A tryptophan, the only one in the chain, sits in a loop at the end of a strand and marks this binding site on a PPOX class F420-dependent oxidoreductase. The site also takes in neighbouring loops and a helical stretch rich in aromatic and aliphatic side chains.

The target sequence is: MNESNSARVLKSAKYVSLITFRKSGEPVRSPVWFARFGESPNSYGVITETNSGKVKRVRANSRIEVQVCDAKGGVKTDAPKFSGVARLVTGDQAVAVRKAISKRYGLTYKLFLIYLFFSGLFKKKDGLPETNIIFELEN

The starting nanobody is: QLQLVESGGGLVQAGGSLRLSCTASGSYDMIGWFRQGPGKEREFVASILTSNGRTYYVDSVKGRFTISRDNAKNTLYLQMNSLKSEDTAVYYCAAFDPIGYVPNEHWGKGTRVTVSS

Here is the predicted structure of the unmutated complex.
Amino acid sequence: MNESNSARVLKSAKYVSLITFRKSGEPVRSPVWFARFGESPNSYGVITETNSGKVKRVRANSRIEVQVCDAKGGVKTDAPKFSGVARLVTGDQAVAVRKAISKRYGLTYKLFLIYLFFSGLFKKKDGLPETNIIFELEN
Amino acid sequence: QLQLVESGGGLVQAGGSLRLSCTASGSYDMIGWFRQGPGKEREFVASILTSNGRTYYVDSVKGRFTISRDNAKNTLYLQMNSLKSEDTAVYYCAAFDPIGYVPNEHWGKGTRVTVSS
Repeated sequence: MNESNSARVLKSAKYVSLITFRKSGEPVRSPVWFARFGESPNSYGVITETNSGKVKRVRANSRIEVQVCDAKGGVKTDAPKFSGVARLVTGDQAVAVRKAISKRYGLTYKLFLIYLFFSGLFKKKDGLPETNIIFELEN
Repeated sequence: QLQLVESGGGLVQAGGSLRLSCTASGSYDMIGWFRQGPGKEREFVASILTSNGRTYYVDSVKGRFTISRDNAKNTLYLQMNSLKSEDTAVYYCAAFDPIGYVPNEHWGKGTRVTVSS
């Protein structure tokens, strides 16, 4: 089996901390949902909030890192960190990323949509974000 | 870690009533009930949003089931009236305390409800 170390570790992970970088080089950590996406076994899609800081940072600097985390972003002391590059997607690819997330998270995704609708976080006419992230890990 | 403990399940005759309870050990933004009947996928039953008290029900239980909360006891209730055999299922309490776009859901272990004819 020639499965990459990152693919093996992420296979059972529910969330990852997505590390993006400011212009200064300062890392910013955000827990995210993710799902396998695209042809490569090391390629993943992420949905995020409209106008999120991570979208802005990826636009300016495509370098990213990930670590497995809990929902609050807590990372175990010895959790491996994986490096990669990210890009932003819109339109049909953004829809495809949302579908991959829906498929992976199933009922949890449906309930989160209900939550967003009733909490008012489905702001105005926007619905889900129009810009999503694809990242590919090097190893 | 938020923990959820269900109670109140049991055997009940069709047409009867049963009240389920779920006590939470911490705070959440939304809480509700799901169920999984024999040979079926787990399905949504009802939920309540803590910020404004809005409730939502699946169509098959509207008018028969009522979801409510006791904030002082941090306890969720599901009053189930006019029970039918198709209501037979394991009922799960689920709470959501999301952080941004990351769901933070918690599940109880379930309580079994059997509706006999």

All structures and changes in binding described here come from computation, and none has been measured. Numbering runs sequentially along each chain and follows no antibody scheme.

In the starting model, the binder's CDR3 reaches across the site. Its Y101 makes a backbone hydrogen bond to the tryptophan, target W33, while V102 and P103 lie against target Y15 and E105 forms a salt bridge with target K14. CDR1, CDR2 and several framework residues cover the target helix around L111, Y115 and F118. Each trial mutates the best design so far, called the reference, and is compared with it.

## Trial 1: positions 30, 98 and 102

M30W/P98V/V102I is predicted to be deleterious, and the starting design remains the reference. There, M30 in CDR1 lies against target I114 and Y115. In CDR3, P98 meets target Y115, and V102 sits among target Y15, P31, V32 and A71.

All the replacements are hydrophobic, like the surfaces they face, but they add bulk and remove a proline's restraint on the loop. The variant cannot be placed reliably on the target, so contacts do not reveal the cause.

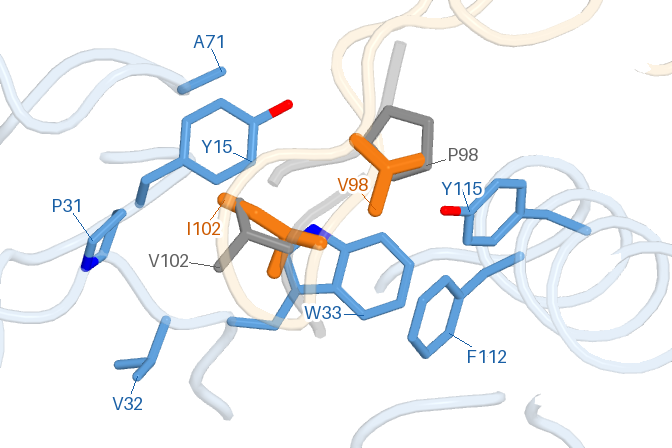
V102I and P98V near target Y15, W33 and Y115, with old side chains in gray, new ones in orange and target residues in blue. The close-ups each come from a single predicted structure, whose polar contacts are dashed; some don't hold up in repeat predictions, and the text doesn't count them.

## Trial 2: positions 102, 103 and 105

With V102Y/P103T/E105Y, the nanobody is far less likely to bind, by the model, and the mutations are dropped. In the reference, P103 rests against target Y15, W33 and T108 and makes a backbone hydrogen bond to Y15. Binder E105 pairs with target K14 and hydrogen-bonds to T108.

No dependable binding geometry emerges. Crowding at 102, a more polar residue at 103 and the lost charge at 105 could each contribute.

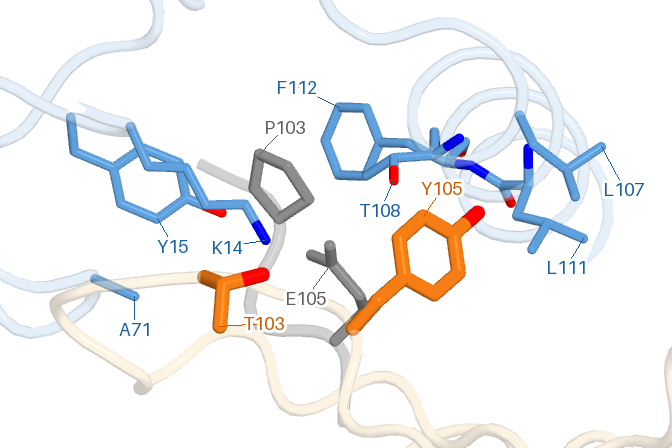
E105Y and P103T, laid onto the earlier design's pose, near target K14, Y15 and T108.

## Trial 3: positions 30, 54 and 56

M30F/R54I/Y56L comes out behind in the prediction and is not kept. All these positions face the target helix in the reference: M30 meets target I114 and Y115, while in the CDR2 region Y56 rests on target F118 and R54 grazes it.

The variant's placement is uncertain, leaving no new contacts to examine. Making this face more hydrophobic is apparently not enough to improve its fit.

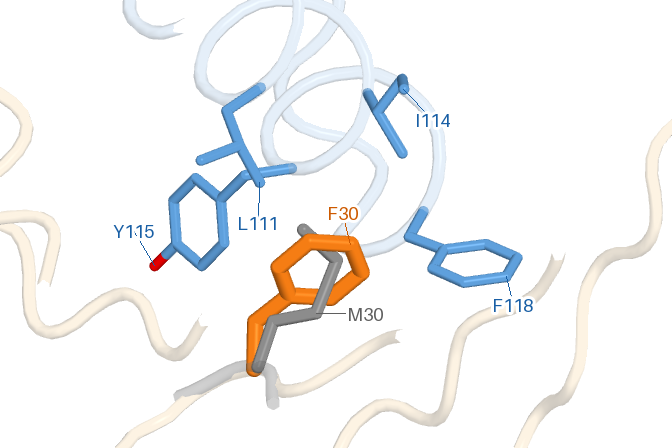
M30F beside target L111, I114, Y115 and F118.

## Trial 4: positions 29 and 54

D29E/R54K is predicted to be neutral, so the reference stands. Binder D29 in CDR1 lies against target Y115 and hydrogen-bonds to it, whereas the longer glutamate only brushes it. Lysine at 54 gives up the arginine's faint contact with target F118. Elsewhere, binder Y101 gains target L116 and binder V102 loses target A71.

Both mutations preserve charge, and the result suggests that the hydrogen bond from D29 is dispensable or easily offset.

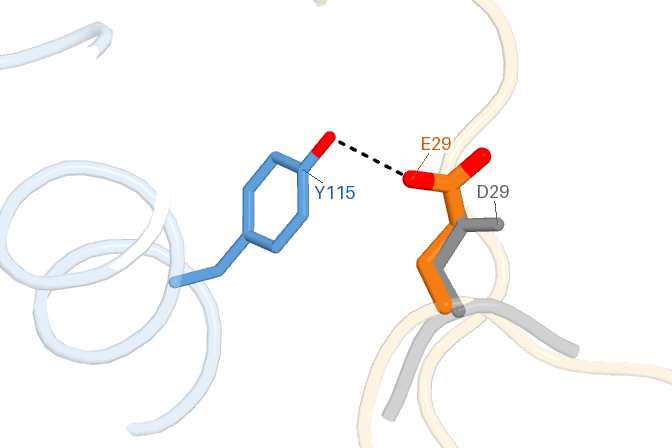
D29E next to target Y115.

## Trial 5: positions 96, 101 and 102

The predicted effect of F96M/Y101R/V102L is negative, and the reference is unchanged. Binder F96 originally covers target L111, and Y101 spreads over target T48, E49, F112 and P129.

The mutations exchange CDR3 rings for flexible chains, one of them charged, and move the branch point of the side chain at 102. Arginine could in principle pair with target E49, but the model finds no trustworthy arrangement in which to judge this.

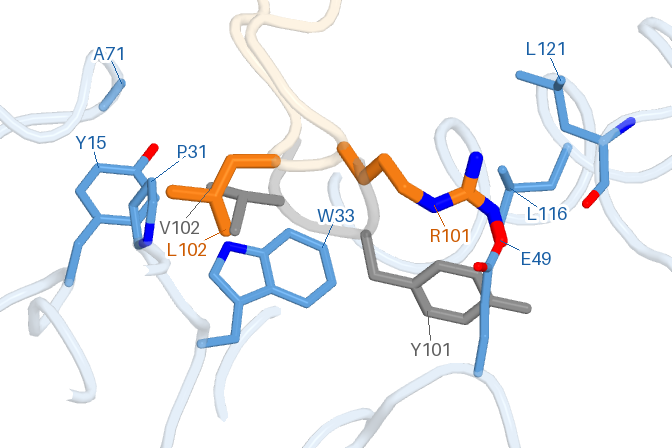
V102L and Y101R with target Y15, P31, W33 and E49.

## Trial 6: positions 54, 100 and 104

R54L/G100A/N104H is predicted to be severely damaging and is discarded. The original contacts are modest: binder R54 skims target F118, G100 skims target F112, and N104 leans on target A71.

These contacts do not explain so large a drop, and the variant has no reliable docked structure. One possibility is that glycine at 100 permits a CDR3 shape that other residues adopt less easily.

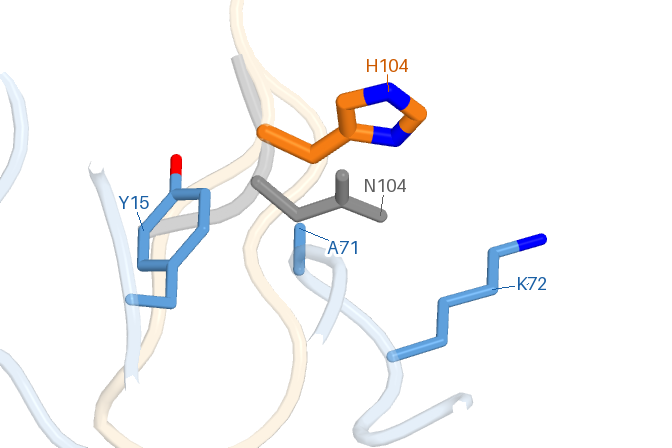
N104H near target Y15, A71 and K72.

## Trial 7: positions 54, 102 and 104

R54D/V102Y/N104V makes binding less likely, by the model, and is set aside. It reverses a charge near target F118, removes an amide beside target A71, and puts a large ring where valine fits against target P31 and V32.

The new contacts are too uncertain to interpret. Both variants carrying V102Y fare badly, which is consistent with limited room there, although neither tests it alone.

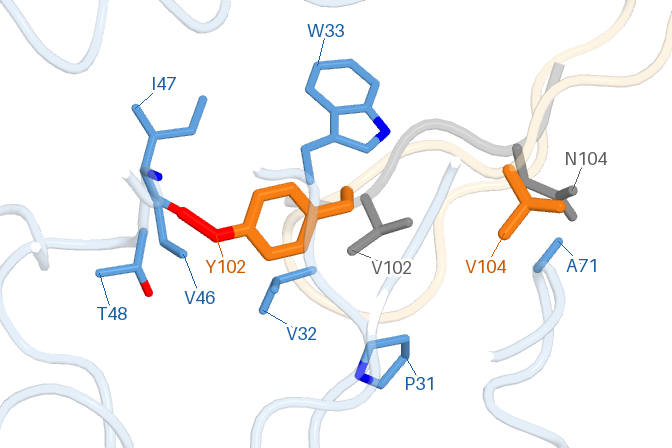
V102Y and N104V with target P31, V32, W33 and A71.

## Trial 8: positions 54 and 100

R54G/G100R comes out far behind in the prediction, leaving the starting design as the reference. Binder R54 and G100 make only glancing contact with target F118 and F112, respectively, and the variant settles into no convincing position.

Glycine at 54 may loosen CDR2, while arginine at 100 adds bulk and charge within CDR3. As in trial 6, a large drop accompanies the loss of G100, but position 54 changes in both.

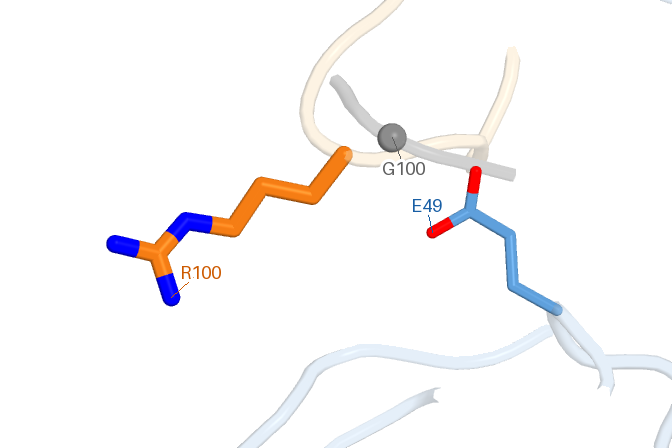
G100R near target E49.

## Trial 9: positions 30, 102 and 103

M30W/V102I/P103L is predicted to be beneficial and becomes the reference. Binder W30 lies against target L111 and Y115, where methionine met I114 and Y115. Binder I102 keeps the valine's partners and also reaches target W33. Binder L103 gives up target Y15, including the backbone hydrogen bond, but retains W33 and T108 and adds L111 and F112. Elsewhere, binder D29 loses its hydrogen bond to target Y115, and binder W107 leaves target L111.

Fuller nonpolar packing between the target's tryptophan and its helix plausibly outweighs these losses. Trial 1 also contains M30W/V102I, so the difference lies in adding P103L, retaining P98, or both.

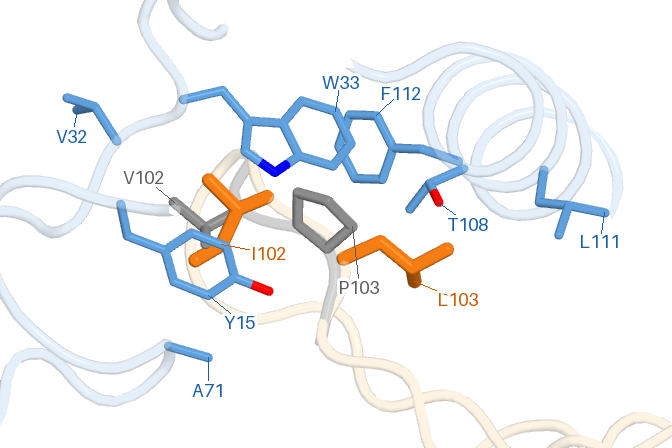
V102I and P103L among target Y15, W33, L111 and F112.

## Trial 10: positions 30 and 56

W30Y/Y56M is predicted to be tolerated, with no clear gain, and is not carried forward. Tyrosine at 30 meets target L111 and Y115 just as tryptophan does. Methionine at 56 keeps the contact with target F118 and adds I114.

The helix seems to accept either ring at 30, and a flexible nonpolar chain at 56, at least in combination.

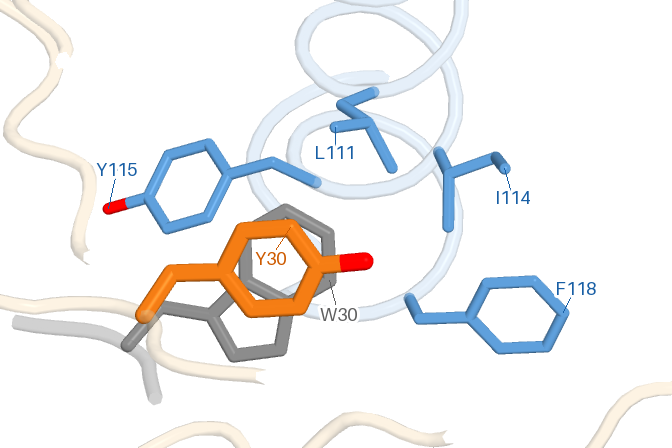
W30Y beside target L111, I114, Y115 and F118.

## Trial 11: positions 102 and 104

For I102V/N104V the predicted effect is negative, so the reference holds. The shorter valine at 102 keeps target Y15, V32 and W33 but loses P31 and A71. Valine at 104 touches target A71, as asparagine does. Binder I99 also loses target A71, while binder W30 gains target F118.

Looser packing around 102 is the most visible explanation, though the effect of N104V cannot be separated from it.

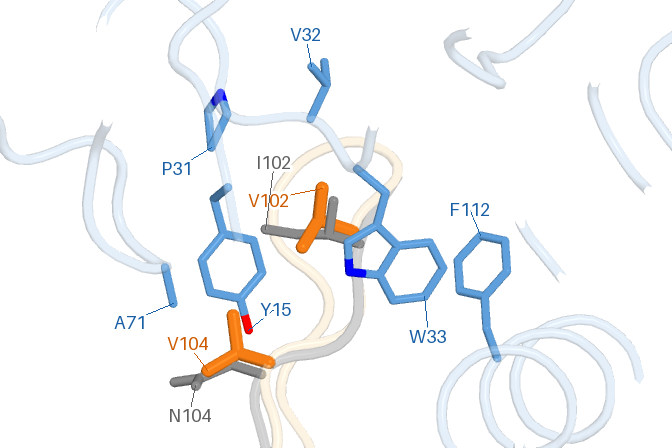
I102V and N104V with target Y15, P31, W33 and A71.

## Trial 12: positions 100 and 101

G100D/Y101I is predicted to be deleterious and is not adopted. Binder G100 has no stable partner in the reference, and aspartate there forms a salt bridge with target K54. Binder Y101 spans target I47, T48, E49, F112, L116 and P129, whereas isoleucine meets V32, I47 and T48.

The new salt bridge is not enough. The cost may come from replacing glycine, from stripping water off the aspartate, or from placing a beta-branched residue at 101 that no longer meets target F112.

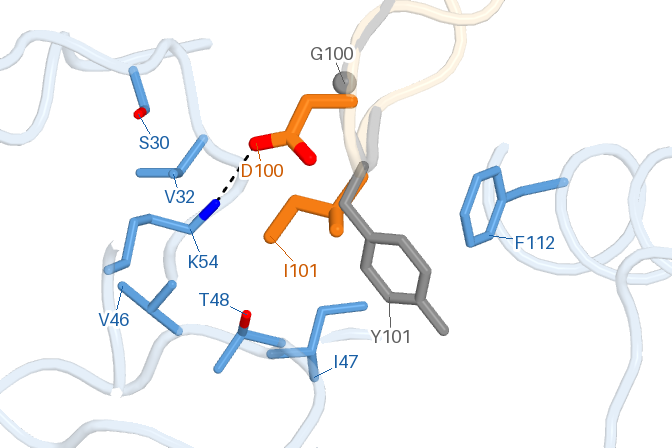
Y101I and G100D near target V32, I47, T48 and K54.

## Trial 13: positions 97 and 98

D97E/P98V comes out ahead in the prediction, and both mutations enter the reference. Binder D97 makes no lasting contact with the target, but glutamate forms a salt bridge with target K72. Valine at 98 keeps the proline's contact with target Y115.

The extra methylene probably brings an existing charge within reach of the lysine. Releasing the proline may also help CDR3 adjust, so neither mutation takes sole credit. P98V, part of the unsuccessful trial 1, is evidently acceptable in this setting.

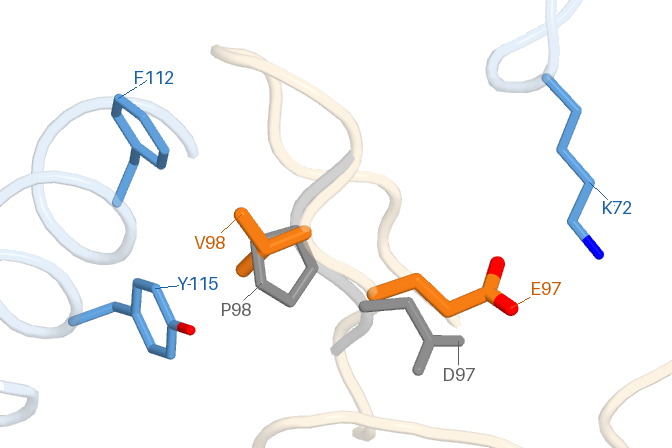
P98V and D97E with target K72, F112 and Y115.

## Trial 14: positions 54, 56 and 105

The R54I/Y56V/E105Q variant is less likely to bind, by the model, and is dropped. Glutamine at 105 preserves the hydrogen bond to target T108 but loses the salt bridge to K14. Valine at 56 still meets target F118, and isoleucine at 54 remains marginal there. Binder N52 gains a hydrogen bond to the backbone of target F118.

The missing charge may matter, but so may exchanging a broad ring at 56 for a small side chain with no hydroxyl.

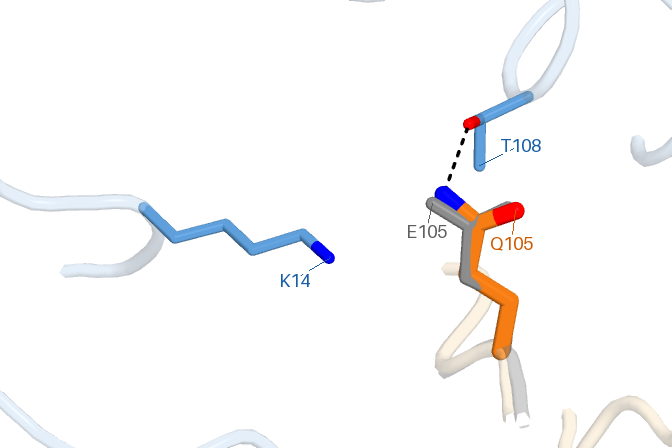
E105Q near target K14 and T108.

## Trial 15: positions 49, 101 and 104

L49V/Y101A/N104V is predicted to be strongly advantageous and becomes the reference. Valine at 49 in CDR2 keeps target F118 and S119 but leaves Y115. Alanine at 101 retains target I47, T48 and F112 while shedding E49, L116 and P129. Valine at 104 only grazes target Y15 and A71, where asparagine rested on A71.

Elsewhere, binder D29 gains target Y115, and framework F44 gains target F118. Binder I102 loses target A71, L103 loses target T108, and E105 loses its salt bridge to target K14.

The contacts alone do not explain so large a gain. Smaller side chains may let the nanobody sit more comfortably against the helix. N104V also appears in the unsuccessful trials 7 and 11, so the credit belongs to the combination.

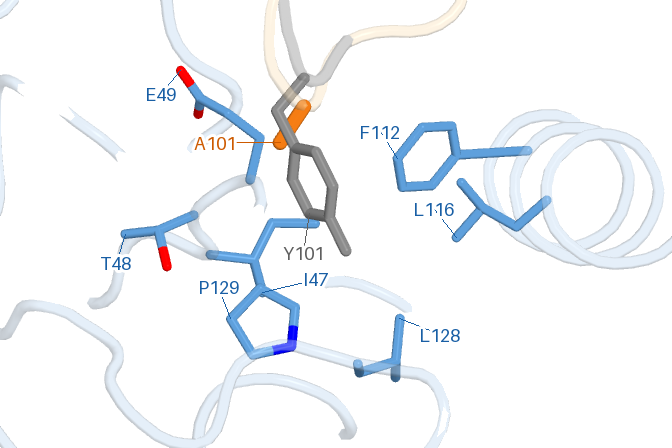
Y101A among target I47, T48, E49, F112 and P129.

## Trial 16: positions 56 and 97

Y56F/E97D is predicted to be damaging, and the reference is retained. In that reference, binder Y56 both rests on target F118 and hydrogen-bonds to its backbone, whereas phenylalanine keeps only the packing. Aspartate at 97 reduces the salt bridge with target K72 to a faint touch. New contacts from binder V98 to target F112 and from binder A101 to target E49 do not compensate.

Each mutation removes a polar interaction, and either could be responsible. The result agrees with trial 13 in suggesting that reach matters at 97.

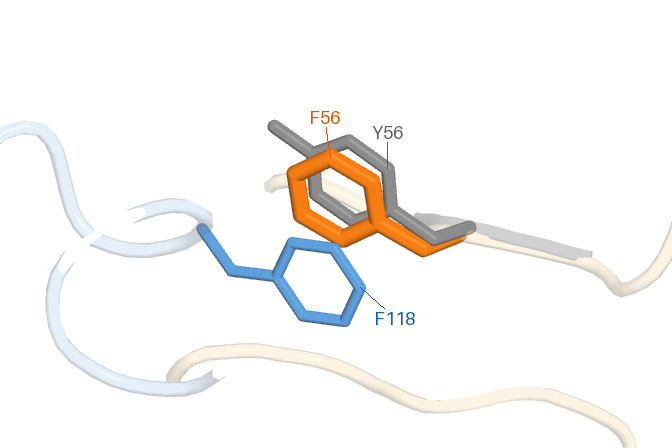
Y56F beside target F118.

## What the predictions favor

The best design is that of trial 15, which is far more likely to bind than the start, by the model. It carries M30W/L49V/D97E/P98V/Y101A/V102I/P103L/N104V, and its interface is predicted with confidence.

Its sequence is: QLQLVESGGGLVQAGGSLRLSCTASGSYDWIGWFRQGPGKEREFVASIVTSNGRTYYVDSVKGRFTISRDNAKNTLYLQMNSLKSEDTAVYYCAAFEVIGAILVEHWGKGTRVTVSS

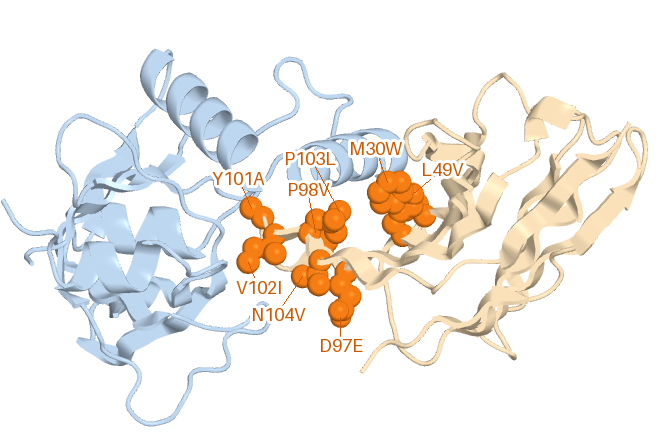
The whole final complex, with the target in pale blue, the binder in pale orange and side chains that differ from the start as orange spheres.

The predictions favor a mostly hydrophobic interface joining target W33 to the helix. Medium aliphatic side chains suit its centre: binder I102 fits against target Y15, P31, V32 and W33, and binder L103 links W33 to L111 and F112. An aromatic residue at binder position 30 covers the helix, supported by F34 and F96 on target L111, V98 on target Y115, and F44 on target F118. Small residues at 49 and 101 are favored in combination with V104.

Around this core, the model prefers glutamate at 97 to reach target K72 and tyrosine at 56 to bond with the backbone of target F118. Binder N52 and E105 add hydrogen bonds to the target's S119 backbone and T108, respectively. The best design does without the salt bridge to target K14.

The predictions argue against replacing binder G100, putting tyrosine at 102, shortening E97, or reducing Y56 to leucine or valine. Each of these warnings comes from mutations made in groups, and several mutations found in unsuccessful variants later appear in improved ones, so every side chain is best judged together with its neighbours.